User: The target is a rhodanese-like domain-containing protein from Deinococcus irradiatisoli: MRPEAATPPNTGPLDWGVLPDPNLLIVDLRAETLRGAEPLSALLPNPSRAVSLAEIEEGQHGLTPADGPLILICERGVRSTLAARFLRADGLEATAFPGGVPALKKT

The starting design is a 71-residue minibinder: QRRRRRKRERMRRYRRLFERLKRRSANTRRDRRWYRAWMEFLEEMEAEEEDEELRALLEAMLRMVARRLNQ

Folding the sequences together gives this model.
Amino acid sequence: MRPEAATPPNTGPLDWGVLPDPNLLIVDLRAETLRGAEPLSALLPNPSRAVSLAEIEEGQHGLTPADGPLILICERGVRSTLAARFLRADGLEATAFPGGVPALKKT
Amino acid sequence: QRRRRRKRERMRRYRRLFERLKRRSANTRRDRRWYRAWMEFLEEMEAEEEDEELRALLEAMLRMVARRLNQ
């Protein structure tokens, strides 16, 4: 699938999607109910770890540079964008997956 | 009509973010790391937003964060 640059907010990439690099750890910000209802293992080959936005805001996430570059995923992409800012402030390489889980399903 | 629906969705999203910002800053004393991350996040959102009403909401949030960073 061809990578696509971020689209303007007014058109919405709706379904744009560069899939995340399969070798990277995914940080799943979704609540347990959503994670159970639609596990990322059903959508992506990546390893994943559940960490909440609140834990990341408090610096209590347990992530380190040894985990490698991180891809953050949430329901819509907004909370992951905020979380990525906190992780970068903690010295980690962190990127929010735009559009969240719905964007993964548009292949 | 689709653009109006997408604007209403963004409006609800920004209002929820504003409520989270207010609630989380009121409930616990927050340091400069916390506010700076919020500021950078909001600046990125504002840079991509073209609707004047939505931009005004984001700017209100930015003013709150900027005040706290200058204290």
């Amino acid at each position: 699938m061809r990578p696509e640059a971020a689209t303007p907010p007014n058109t919405g990439p709706l379904d744009w999607g560069v899939l995340p690099d399969p070798n990277l750890l995914i940080v799943d910000l979704r609540a347990e109910t959503l994670r159970g209802a639609e596990p990322l293992s059903a959508l992506l080959p990546n390893p994943s770890r559940a960490v909440s936005l609140a834990e990341i805001e408090e610096g209590q996430h347990g992530l380190t540079p040894a985990d490698g570059p991180l891809i953050l995923i949430c329901e819509r992409g907004v909370r992951s964008t905020l979380a990525a800012r906190f992780l970068r402030a903690d010295g980690l390489e962190a990127t929010a997956f735009p559009g969240g889980v719905p964007a993964l399903k548009k292949t | 009509q689709r653009r109006r629906r997408r604007k209403r969705e963004r409006m609800r999203r920004y209002r929820r973010l504003f409520e989270r910002l207010k609630r989380r800053s009121a409930n616990t004393r927050r340091d400069r790391r916390w506010y700076r991350a919020w500021m950078e996040f909001l600046e990125e959102m504002e840079a991509e937003e073209e609707d004047e009403e939505l931009r005004a909401l984001l700017e209100a949030m930015l003013r709150m964060v900027a005040r706290r960073l200058n204290q």

How does it sit?

Expert: All structures and binding effects here are computed, not measured. Two binder helices cover the target's V78, T81, L82 and F86, with W34, W38 and F41 supplying aromatic contacts. Around them, binder arginines pair with the target's E57, E58 and D90, while the binder's E40 and E44 pair with target R85. Each step is compared with the reference, the best design so far.

User: Binder R33, in helix 2, forms a salt bridge with target D90 and hydrogen-bonds to the backbone of I56 and E57. What does R33K do?

Expert: It is predicted to bind much more weakly, and the complex cannot be modelled reliably. Lysine keeps the charge but may not span both sites in this arrangement.

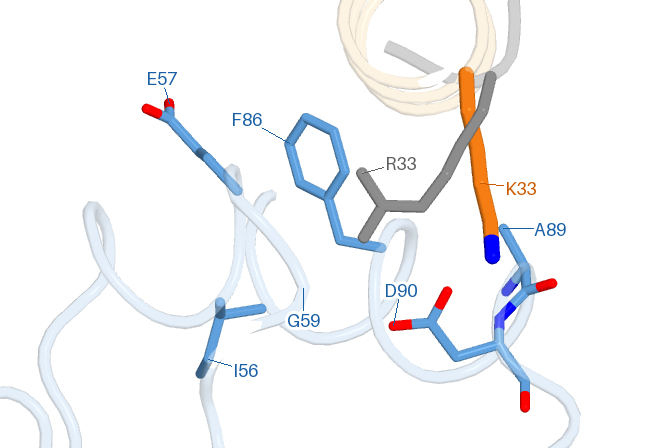
R33K overlaid on the earlier pose near target I56, E57 and D90, with the old side chain gray, the new one orange and target residues blue. These views use one predicted model apiece and draw its polar contacts as dashes; the description keeps to bonds found in a majority of the models.

User: Binder L17, in helix 1, rests against target V78. What about L17I?

Expert: This scores far below the reference, with no dependable placement. Isoleucine branches closer to the backbone, which may suit the helix or its fit less well.

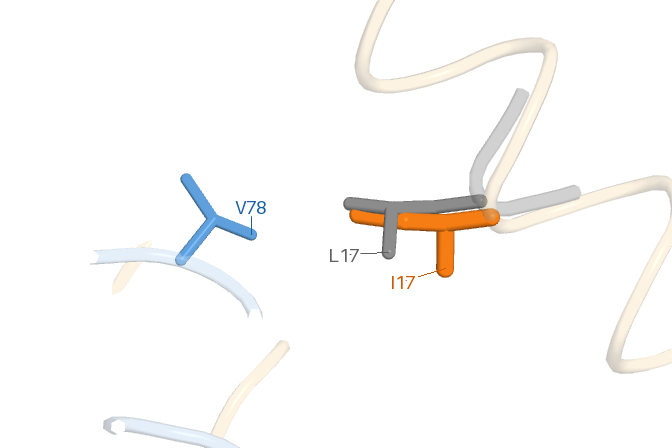
L17I overlaid on the earlier pose, beside target V78.

User: Next come E9G, R10L, R13D and W38Y. Binder E9 and R10 have no steady contacts, R13 touches target V78, and W38 touches L82 and F86.

Expert: The combination is predicted to bind much more tightly and becomes the reference. G9's backbone hydrogen-bonds to target R76, and D13 forms a salt bridge with R76 while still touching V78. L10 grazes both, and Y38 keeps the tryptophan's partners.

Elsewhere, binder Y14 meets V78 and L17 shifts from V78 to L82, while R24 loses target E57 and R33 loses I56. Less positive charge near R76 plausibly helps, though no single substitution can take the credit.

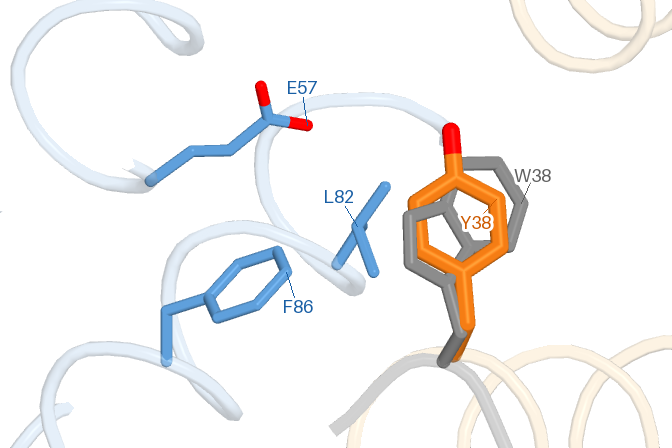
W38Y with target E57, L82 and F86.

User: Binder R20 pairs with target E57, A37 touches F86, Y38 touches L82 and F86, and F41 covers V78, T81 and L82. How do R20Y, A37Y, Y38F and F41I fare?

Expert: They are expected to hurt greatly, leaving the binding mode uncertain. The lost charge pair, crowding at 37 or a smaller side chain at 41 could each contribute.

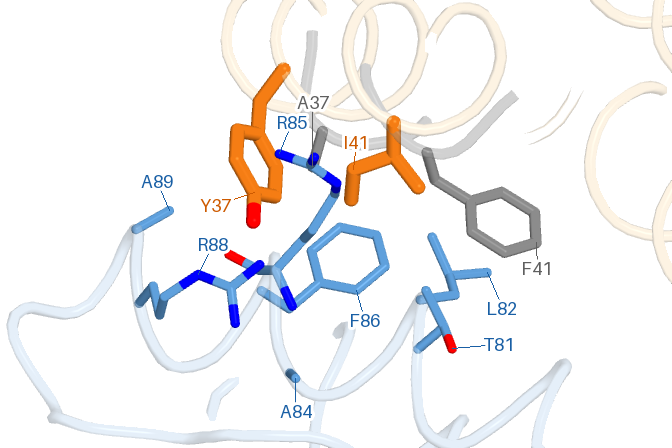
F41I and A37Y overlaid on the earlier pose, near target L82, R85 and F86.

User: What about L17F, A37S, F41Y and E44Y? Binder L17 touches target L82, A37 touches F86, F41 covers V78, T81 and L82, and E44 pairs with R85.

Expert: The variant scores far below the reference. F17 reaches target R79 and L82, and S37 stays against F86. Y41 hydrogen-bonds to V78's backbone and touches T81, L82 and R85, while Y44 lies against R85 without a salt bridge. Losing that bridge and binder Y14's contact with V78 may outweigh the gains.

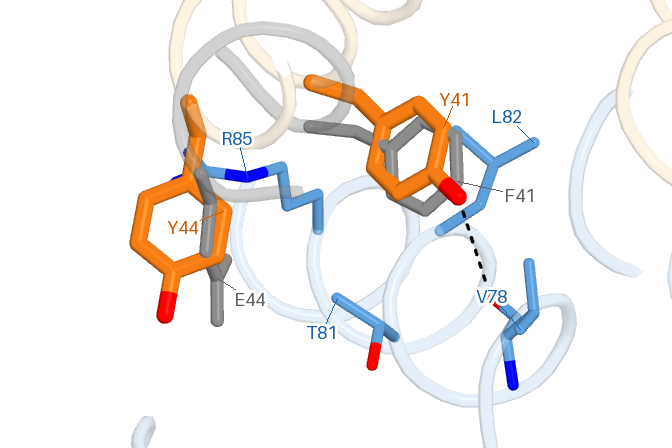
F41Y and E44Y with target V78, T81, L82 and R85.

User: And F41L alone, replacing the ring against target V78, T81 and L82?

Expert: Much weaker binding is predicted, with no trustworthy pose. Leucine is also hydrophobic, so this patch probably needs phenylalanine's size and flat shape.

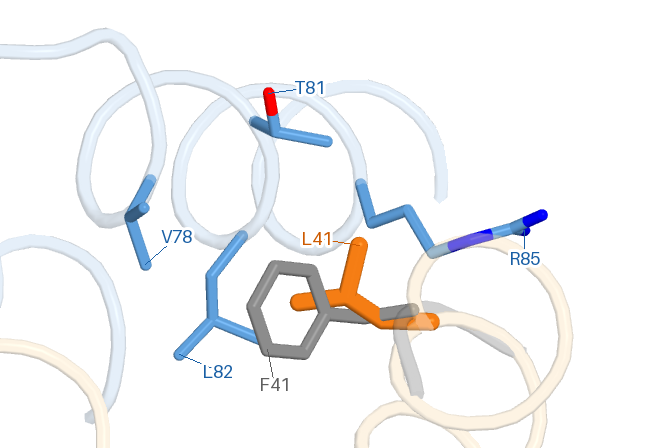
F41L with target V78, T81, L82 and R85.

User: Binder L10 grazes target R76 and V78, D13 pairs with R76 and touches V78, Y38 touches L82 and F86, and E44 pairs with R85. What happens with L10Y, D13F, Y38W and E44N?

Expert: A large drop in binding is predicted, and the placement is unresolved. Removing acids that face target arginines is a plausible cause, though the added bulk may also matter.

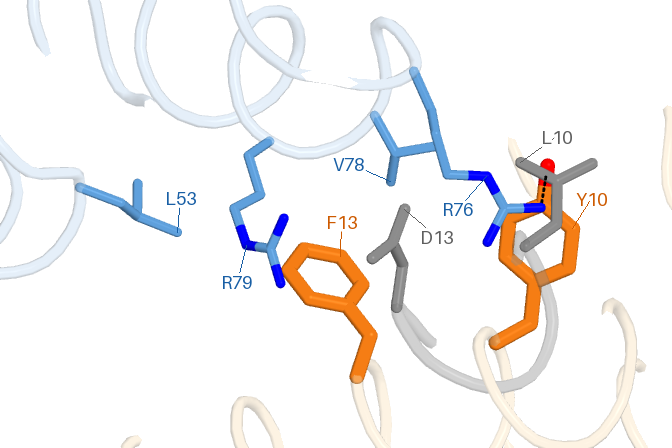
D13F and L10Y near target R76, V78 and R79.

User: Now R33M, A37K, F41L and E44L. Binder R33 engages target D90 and A89's backbone, A37 touches F86, F41 covers V78, T81 and L82, and E44 pairs with R85.

Expert: These score far below the reference and yield no reliable complex. F41L is already costly alone, and the others remove charge pairs and put a lysine near target R85, which probably offers no relief.

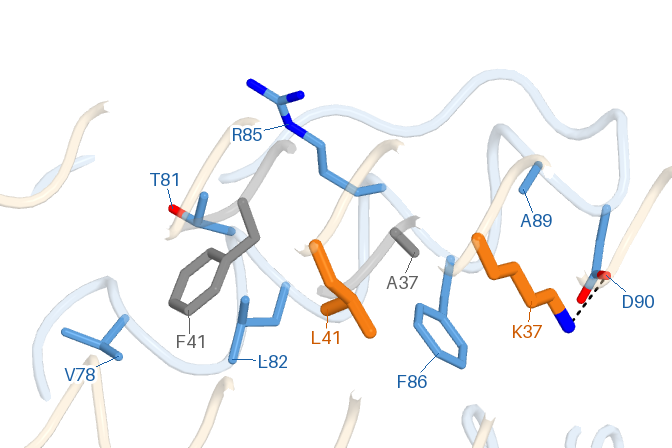
A37K and F41L near target L82, R85 and F86.

User: How about L17K, Y38H, F41Y and E44D? Binder L17, Y38 and F41 all touch target L82, and E44 pairs with R85.

Expert: The set is expected to hurt badly, and its docking is uncertain. More polar side chains around L82 likely suit that leucine poorly, and aspartate has less reach toward R85.

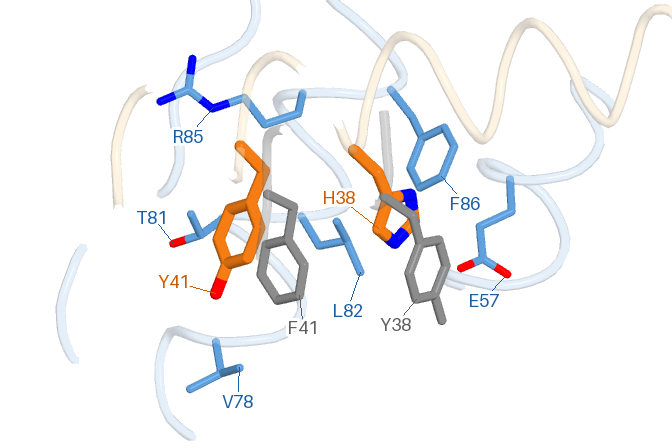
F41Y and Y38H near target V78, L82 and F86.

User: Binder Y14 lies against target V78. What does Y14F do?

Expert: It scores about level with the reference, which keeps Y14. F14 makes the same contact, suggesting that the hydroxyl adds little.

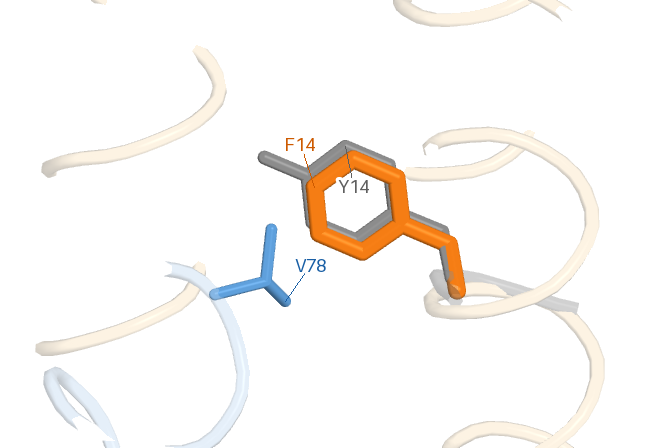
Y14F beside target V78.

User: Next are G9E, Y14I, F41N and M45I. Binder G9 hydrogen-bonds to target R76, Y14 touches V78, F41 covers V78, T81 and L82, and M45 grazes V78 and T81.

Expert: This design is predicted to bind far more weakly, without a clear position on the target. Stripping aromatic rings from around V78 may be responsible, but the substitutions are not separated.

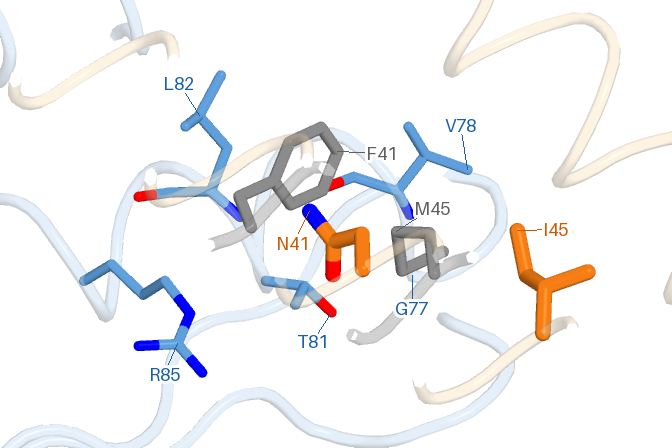
F41N and M45I overlaid on the earlier pose, near target V78, T81 and L82.

User: And G9A, R20V, W34Q and M45A? Binder G9 hydrogen-bonds to target R76, R20 pairs with E57, W34 lies against E57 and F86, and M45 grazes V78 and T81.

Expert: They score far below the reference, and no pose is convincing. Losing tryptophan's broad surface and arginine's charge could loosen the hold around E57.

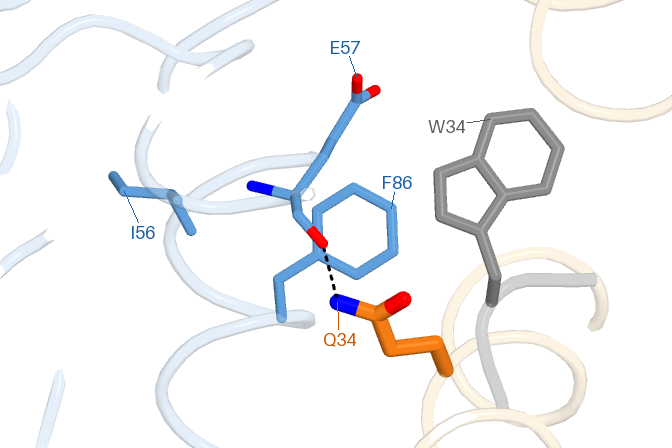
W34Q with target I56, E57 and F86.

User: Binder D13 pairs with target R76, R33 engages A89 and D90, and Y14 and F41 both touch V78. What follows from D13A, Y14K, R33A and F41Y?

Expert: They are expected to hurt heavily, with the arrangement left in doubt. The charges facing R76 and D90 disappear and a lysine replaces a ring beside V78, any of which might contribute.

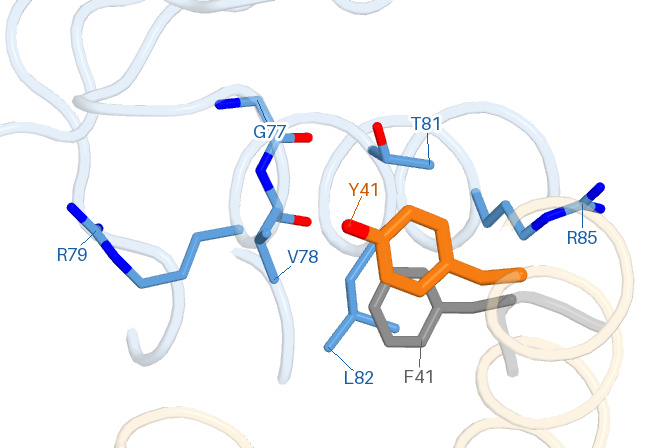
F41Y overlaid on the earlier pose, near target V78, T81 and L82.

User: What about R33K in the current reference, where R33 pairs with target D90 and hydrogen-bonds to A89's backbone?

Expert: Here it is predicted to bind more tightly, and it becomes the reference. K33 keeps both interactions and also rests against A89. Binder A37 gains contact with target R85, and M45 settles against V78.

The same substitution scores far below the starting design, where R33 reaches the backbone of I56 and E57. Lysine may suffice once this position only has to serve the neighboring A89 and D90.

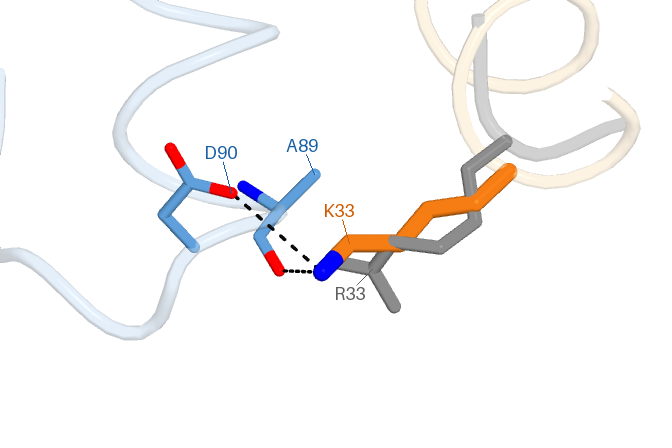
R33K with target A89 and D90.

User: Binder E40 lies along target R85 and forms a salt bridge with it. How does E40Y do?

Expert: It scores below the reference. Y40 still touches R85 but cannot pair with its charge, which likely explains the drop.

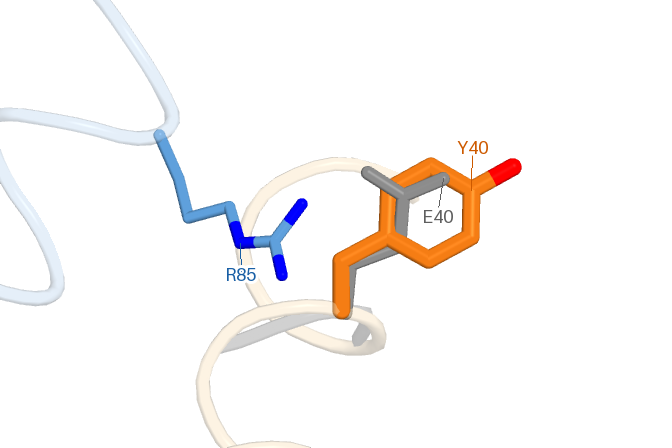
E40Y beside target R85.

User: Consider G9E, A37R, E40P and F41Y. Binder G9 hydrogen-bonds to target R76, A37 touches R85 and F86, E40 pairs with R85, and F41 covers V78, T81 and L82.

Expert: Binding is predicted to be much weaker, and the complex is poorly defined. Proline may disrupt helix 2, and arginine at 37 could crowd and repel R85.

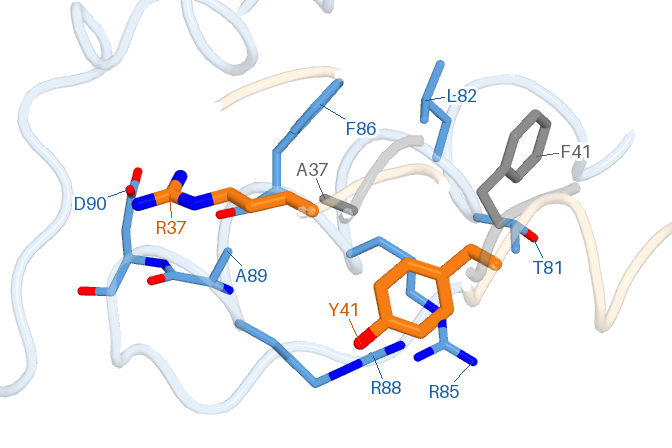
F41Y and A37R overlaid on the earlier pose, near target L82, R85 and F86.

User: Which design is best overall?

Expert: The one carrying E9G, R10L, R13D, W38Y and R33K: QRRRRRKRGLMRDYRRLFERLKRRSANTRRDRKWYRAYMEFLEEMEAEEEDEELRALLEAMLRMVARRLNQ

It is predicted to bind much more tightly than the start, with a confidently modelled interface, although binder R12 sits near the like-charged target R76.

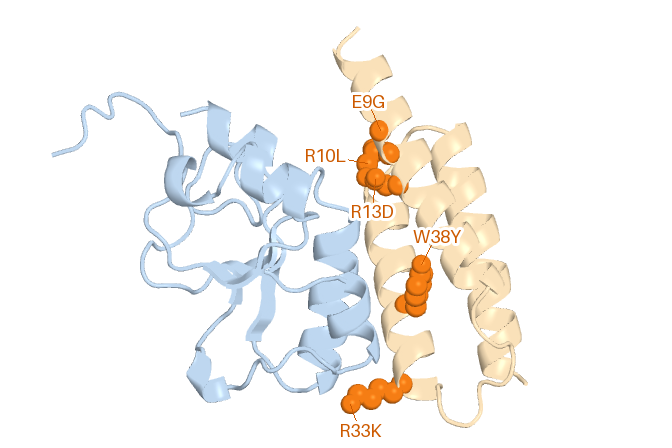
The final complex, with the target pale blue, the binder pale orange and side chains differing from the start as orange spheres.

User: So what does this target want from a binder?

Expert: The predictions favor hydrophobic cover for target V78, T81, L82 and F86. That means phenylalanine at binder 41, tyrosine or phenylalanine at 14, and leucine at 17, supported by W34, Y38, M45 and a small A37.

Around that patch they favor complementary charges: binder D13 for target R76, E40 and E44 for R85, R20 and R24 for E57 and E58, and K33 for D90 once it sits by A89. G9's backbone also engages R76.

They disfavor shrinking F41, branching position 17 near the backbone and removing the charge at 40. Bulk at 37 and polar replacements over the hydrophobic patch also look unfavorable, though that evidence comes only from combined substitutions.